# Substitutions on a 64-residue minibinder against a Rhodobacterales esterase

The target is an esterase from Rhodobacterales.

Target sequence: MIPVLYIHGAGAAPEDPPLADLRRRLGAQYHVLAPELGPPDPATWTARLKPRLGGIDRCTILIGHSLGASHLLRCLAELGPAAVPRALVGLAAPFWGAPEWSVEGFELPRYAPDALAHLPIRLFHACDDQTVPVGHLGMWQEALPAARTYRLDGGGHTFRDNLAPVVMAIAEL

Starting binder: MRRRRRGNVLTLEAEWPKNNPIARLSAADALGRVAARAPRDARVRERRREEPDRVTLTLRIEEP

Co-folded model of the target and the binder:
């Protein structure tokens, strides 16, 4: 079985969308662990996320939705070689530092491109996302040139009825 | 969050200050949680309205 660590969004419980649909589509060959991170402030999320990432199994695929995606990226950059997962799949990640998207402690560190250069990163964003504008995907591509970005034609912030491209990308990892 | 049901249509609405992106993300996830209870063949439409200092997200769920 392939280990997956899934990190939910800011106000979500672990099993809220898109995870429920993602579990159904991934099937039994994947073992998904979806911890609850609690209040969405930088100190709490960093303190709860980093212990799960340090020494992580090299076969583990990381999946994050929204804040979960952006904070995974930040924590992986900070941990560097102490956290070497198989890949990271980000869904609808806000780019912290964009206009109206400033929260100290969530921004990607300047060294992140170098720290993440060897990690396979796949970032997905729906063009009709009304929560995090799809323009954030371009900002991620600019900040992390080695990442691959995928602009989807619909599904909104939770990828309703449009997780098939995500599942296909995961299967190719 | 405000909820209104008229026949086969459920409308959900949340708003937050424009300079509070955490509130924005949290509100969107709360709306998504309610929308996930809808039948899979329900039509779901999102709309965003921006004002000078706040944003409103409306989710309209129409069951067949």
């Amino acid at each position: 079985m392939i280990p997956v660590l899934y990190i939910h969004g800011a106000g979500a419980a672990p099993e809220d969308p898109p995870l429920a649909d993602l579990r159904r589509r991934l099937g039994a060959q994947y073992h998904v662990l979806a911890p609850e991170l609690g209040p969405p402030d930088p100190a709490t999320w960093t303190a709860r996320l980093k212990p799960r990432l340090g020494g992580i199994d090299r076969c583990t695929i990381l999946i994050g939705h929204s804040l979960g995606a952006s904070h995974l990226l930040r924590c992986l950059a900070e941990l560097g070689p102490a956290a070497v997962p198989r890949a990271l799949v980000g869904l609808a990640a806000p780019f912290w530092g964009a206009p109206e998207w400033s929260v100290e402690g969530f921004e990607l560190p300047r060294y992140a491109p170098d720290a993440l250069a060897h990690l396979p990163i796949r970032l997905f964003h729906a063009c009709d996302d009304q929560t995090v504008p799809v323009g954030h995907l371009g900002m991620w591509q600019e900040a992390l040139p080695a990442a691959r970005t995928y602009r989807l034609d619909g599904g909104g912030h939770t990828f309703r009825d449009n997780l098939a491209p995500v599942v296909m990308a995961i299967a190719e990892l | 969050m405000r909820r209104r049901r008229r026949g086969n249509v459920l409308t959900l609405e949340a708003e937050w200050p424009k300079n509070n992106p955490i509130a924005r993300l949290s509100a969107a996830d709360a709306l998504g949680r309610v929308a996930a209870r809808a039948p899979r063949d329900a039509r779901v439409r999102e709309r965003r309205r921006e004002e000078p200092d706040r944003v409103t997200l409306t989710l309209r769920i129409e069951e067949p």

Every structure here is a model, and every effect comes from comparing how a structure predictor rated the interfaces, so nothing below was measured.

## G32P

Following G32P, predicted binding to the target was greatly reduced, so the starting design remained the incumbent. Binder residue 32 is in helix 1, where the glycine only grazed the target's P17. The proline rested against the target's T158 instead, and the binder's I22 picked up contact with V103. Those look like gains, so the contacts don't explain the drop. A likely reason is that proline fits poorly inside a helix, and this helix carries much of the interface.

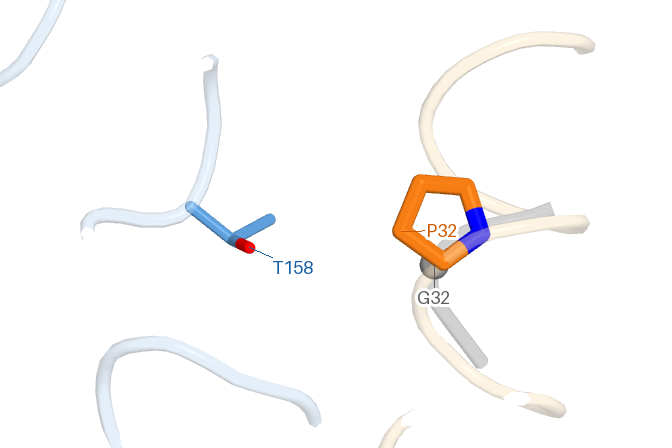
G32P, with the old side chain in gray, the new one in orange and the target's T158 in blue. In every panel, a dashed line is a polar contact in that particular model; the description keeps to bonds found in a majority of the models.

## R40H

Carrying R40H, the binder was predicted to form an interaction with the target that roughly matched that of the incumbent. It was not carried forward. R40 sits in a binder loop, uncomfortably near another positive charge, the target's own R24. The histidine moved away from that and lightly touched the target's D161. Easing a repulsion while gaining only a faint contact may simply add up to very little.

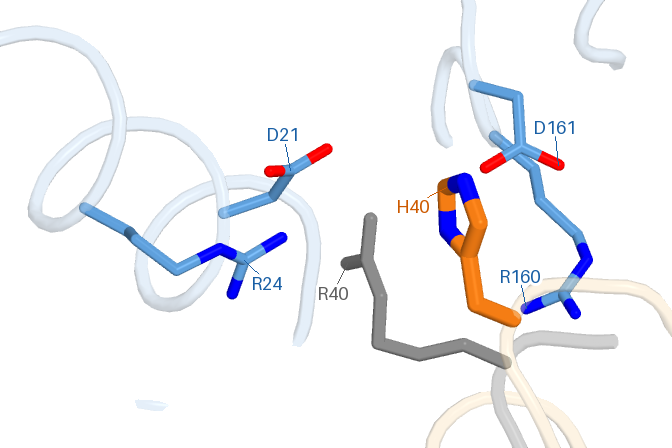
R40H beside the target's D21, R24, R160 and D161.

## R3L + E46L + R48Y

Against the target, the R3L + E46L + R48Y form was predicted to perform worse than the incumbent, and it was dropped. R3, in strand 1, had no steady contact with the target before or after. E46 and R48, both in strand 3, had lain against the target's Q130, and their replacements only brushed it. The binder's K18 also lost its packing on E100. Two new polar contacts appeared: R24 hydrogen-bonded to the backbone of Q130, and R40 formed a salt bridge with D161. The weaker hold on Q130 probably mattered, but three substitutions came together and none can be blamed alone.

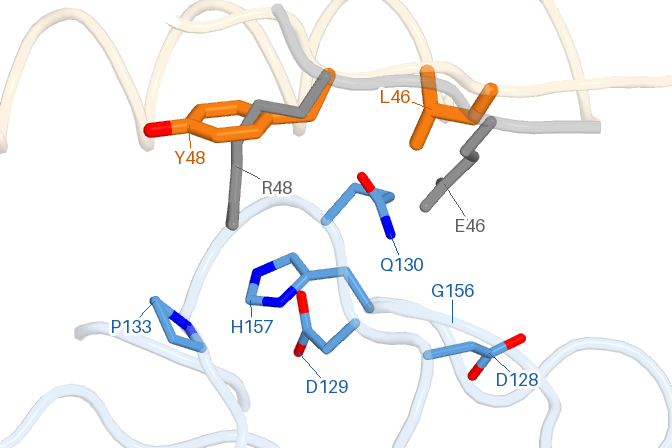
E46L and R48Y near the target's D128, D129, Q130, P133, G156 and H157.

## L57V

L57V was a predicted loss for binding, and the incumbent stayed as it was. L57 is in strand 4 of the binder, where it packed on the target's Q130. Valine is shorter and made no steady contact with the target at all. The lost reach is the likely cause.

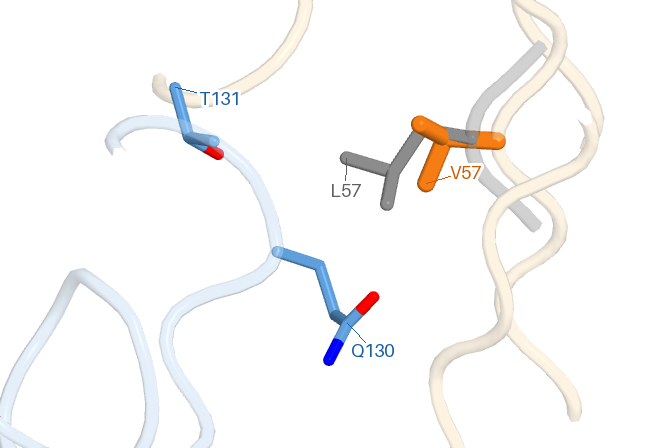
L57V near the target's Q130 and T131.

## S26E

The short version for S26E: likely better binding. This mutant became the new incumbent. S26, in helix 1, had only skimmed the target's A10, G11 and P40, while the longer glutamate packed on A10. Elsewhere, the binder's A35 made a backbone hydrogen bond to R160 and R40 formed a salt bridge with D161. One change looked unhelpful: the binder's D29 now sat close to the target's D16, acid near acid. The extra reach of glutamate probably helped.

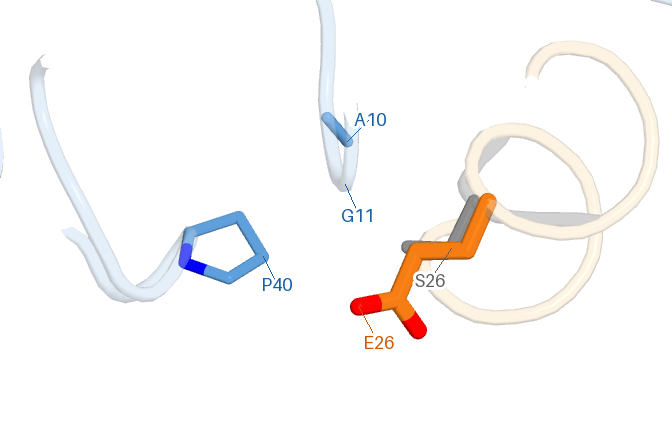
S26E beside the target's A10, G11 and P40.

## A42L

Following A42L, predicted binding to the target was reduced, and the substitution was not kept. A42 is in a binder loop and lightly touched the target's R160. The leucine had no steady contact. Backbone hydrogen bonds from the binder's A35 and P39 to R160 disappeared as well, as did the salt bridge between R40 and D161. The larger side chain may have disturbed how this loop sits.

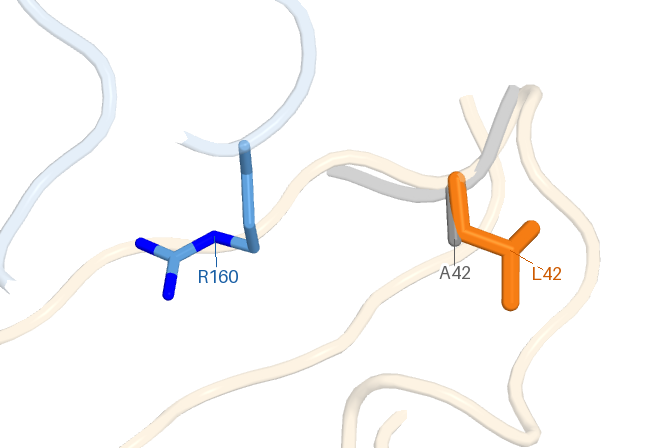
A42L near the target's R160.

## E26H + R33L + V44W

Carrying E26H + R33L + V44W, the binder was predicted to form a far weaker interaction with the target than the incumbent did, so all three were dropped. In helix 1, H26 packed on the target's G11 where E26 had packed on A10. L33 still lay against D16 but could not keep the salt bridge that R33 made there. In strand 3, W44 packed on R160 just as V44 had. The binder's D29 gained a hydrogen bond to the backbone of A10, while A35 lost its bond to R160. The missing charge pair with D16 is a reasonable suspect, though nothing here isolates it.

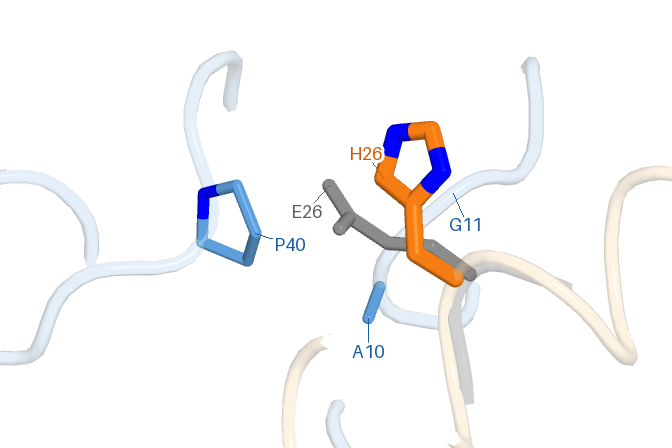
E26H near the target's A10, G11 and P40.

## A28G

Against the target, the A28G form was predicted to perform better than the incumbent, and it took over that role. A28, in helix 1, packed on the target's T131, which the glycine only grazed. The notable change was at the binder's D29: it left A12 and the repulsive neighborhood of D16, and hydrogen-bonded to H157. That exchange may have outweighed the contact lost at T131.

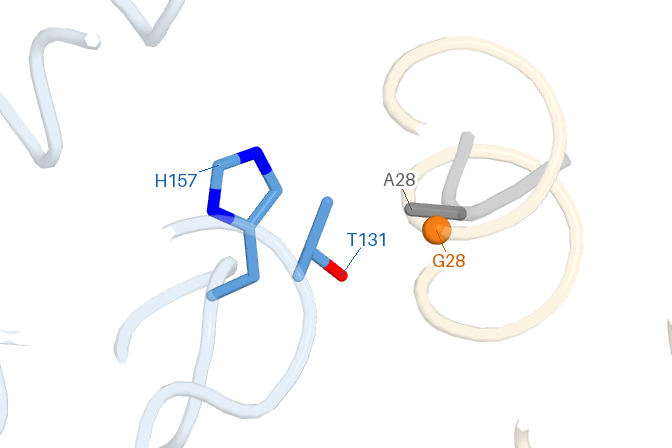
A28G near the target's T131 and H157.

## L57F

L57F was a predicted loss for binding, and L57 stayed. In strand 4, the phenylalanine packed on both Q130 and T131 of the target, where leucine had reached only Q130. More contact came with a worse result, which the contacts don't explain. The bulky ring may fit this spot poorly.

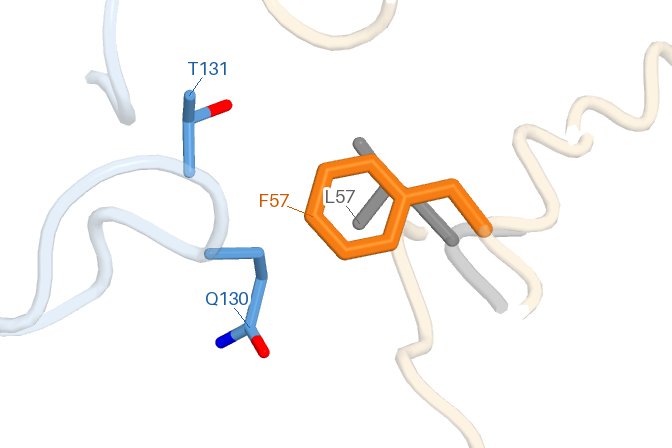
L57F near the target's Q130 and T131.

## D29I

The short version for D29I: likely better binding. It became the new incumbent. D29, in helix 1, had been hydrogen-bonded to the target's H157. The isoleucine gave that up and packed on A12, while the binder's R33 gained a hydrogen bond to the backbone of G11. A greasy side chain suits a greasy neighbor like A12, and the swap also removes an acid from the vicinity of the target's D16.

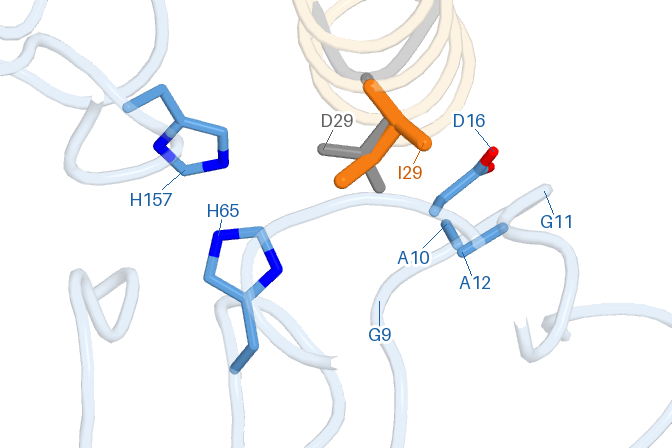
D29I among the target's G9, A10, G11, A12, D16, H65 and H157.

## K18E + P21N + G28H

Following K18E + P21N + G28H, predicted binding to the target was sharply reduced, and none of the three was kept. K18, in a loop, had packed on the target's E100 and paired with its charge. P21, in helix 1, had packed on W96 and W101, and G28 had lightly touched T131 and H157. The model could not place any of the new side chains with confidence, so their contacts are unknown. K18E does put an acid where the target already has one, a plausible source of repulsion, but the three effects can't be separated.

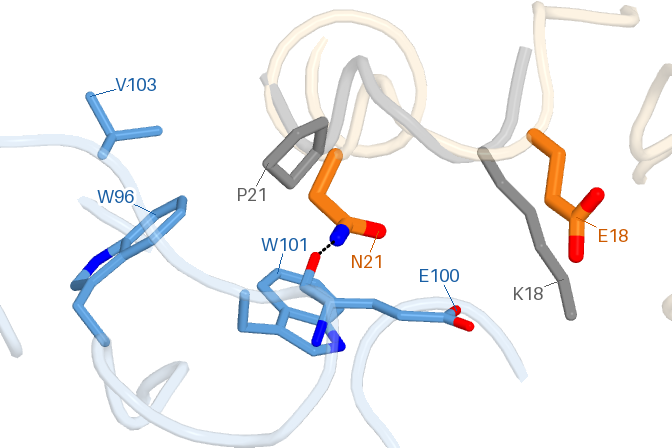
P21N and K18E near the target's W96, E100, W101 and V103.

## R24I

Carrying R24I, the binder was predicted to form an interaction with the target that was about as strong as the incumbent's. The substitution was not adopted. The binder's R24, in helix 1, packed on the target's W101 and T131 and hydrogen-bonded to the backbone of T131. I24 barely met T131. In its place, the binder's R48 formed a hydrogen bond to that same backbone, which may have covered the loss.

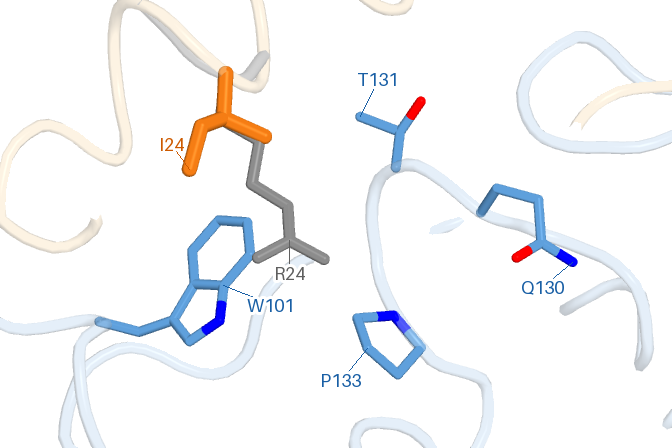
R24I near the target's W101, Q130, T131 and P133.

## E46D

Against the target, the E46D form was predicted to perform about on a par with the incumbent, so E46 stayed for now. In strand 3, the aspartate packed on the target's Q130 as the glutamate had. The two share a charge and differ little in size, which fits the flat result.

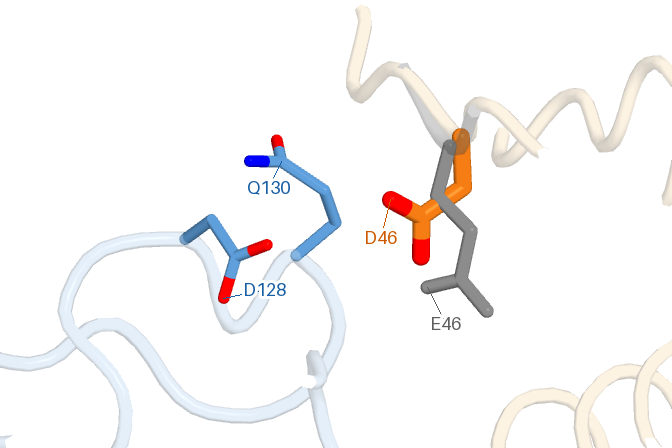
E46D near the target's D128 and Q130.

## R48Q

R48Q was a predicted loss for binding, and R48 was retained. In strand 3, the arginine packed on the target's Q130 and hydrogen-bonded to both its side chain and its backbone. The glutamine merely touched it. New hydrogen bonds from the binder's R24 to the backbone of Q130, and from the backbone of P39 to R160, did not make up the difference. Glutamine is shorter and uncharged, so it probably could not replace arginine's grip.

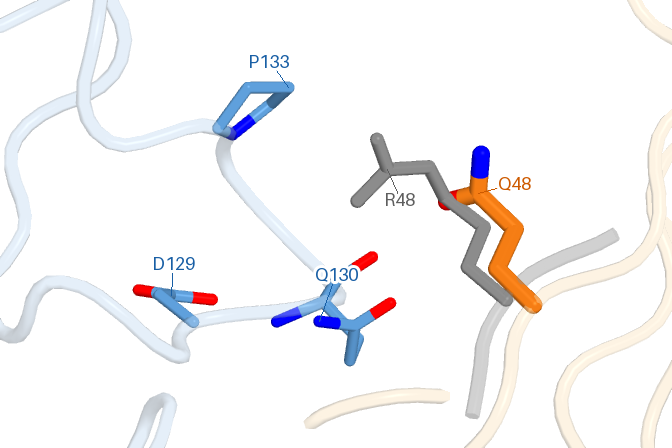
R48Q near the target's D129, Q130 and P133.

## R24I + E46D + R47S

The short version for R24I + E46D + R47S: likely better binding. All three were carried into the new incumbent. I24 and D46 behaved as they had alone, the first grazing T131 and the second packing on Q130. S47, in strand 3, touched Q130 as faintly as R47 had. The binder's R48 hydrogen-bonded to the backbone of T131 and also packed on P133, while L57 lost its contact with Q130. R24I and E46D were each about neutral alone, so the gain may come from R47S or from the combination. R47S was never tried by itself. The better-anchored R48 is a possible reason.

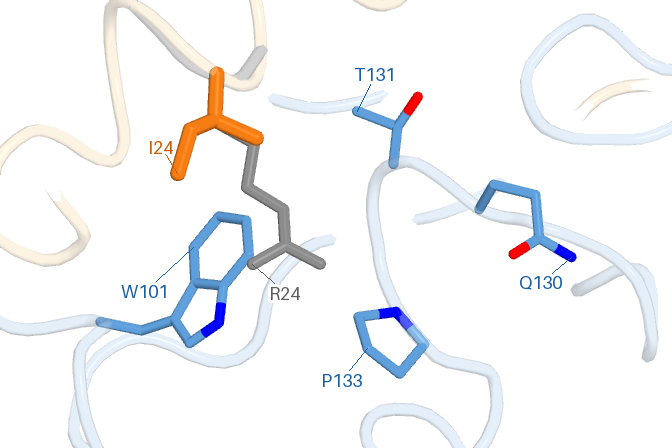
R24I near the target's W101, Q130, T131 and P133.

## V44E

Following V44E, predicted binding to the target was reduced, and V44 was kept. In strand 3, the valine packed on the target's R160. The glutamate did too, and added a salt bridge with it. On charge alone that should have helped, so the contacts don't explain the loss.

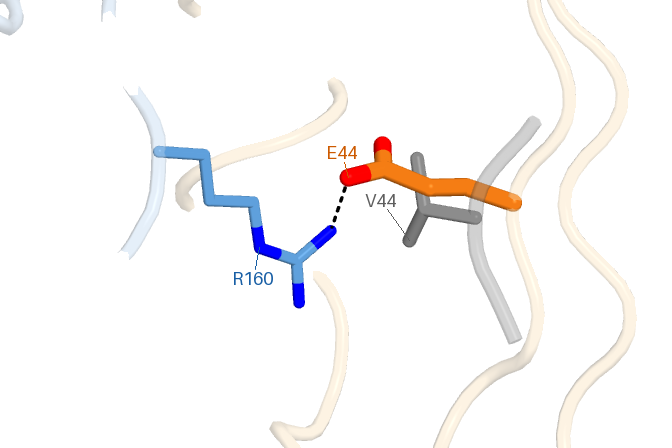
V44E beside the target's R160.

## The best design

The overall best was the R24I + E46D + R47S mutant, which also carries S26E, A28G and D29I. It was predicted to bind far better than the starting design.

Final binder: MRRRRRGNVLTLEAEWPKNNPIAILEAGIALGRVAARAPRDARVRDSRREEPDRVTLTLRIEEP

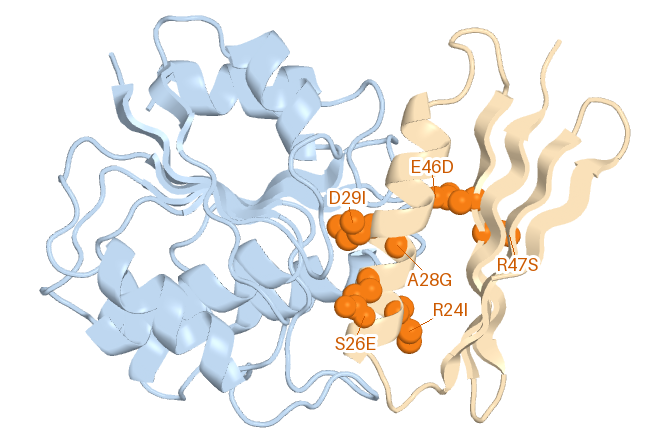
The whole final complex, with the target in pale blue, the binder in pale orange and the side chains that differ from the start as orange spheres.

## What this target wants from a binder

The predictions favor a helix that sets nonpolar side chains against the target's aromatic patch. P21, I22 and L25 fill that role around W96, W101 and F106. I22 and L25 were never varied, and P21 changed only in a losing trio.

Further along the helix, they favor a glutamate at 26, a glycine at 28 and a nonpolar side chain at 29, beside A12. An arginine at 33 can pair with D16, and a lysine at 18 suits E100, though both were replaced only alongside other substitutions. A proline at 32 is best avoided.

On the strands, R48 looks like the key polar anchor, gripping Q130, T131 and P133. Position 46 accepted either acid, and position 24 tolerated losing its arginine. L57 did better than a smaller or a larger side chain, even though it no longer packs on Q130 in the final model. Near R160, the predictions favor a small residue at 42 and valine at 44, where even a well-paired acid did worse.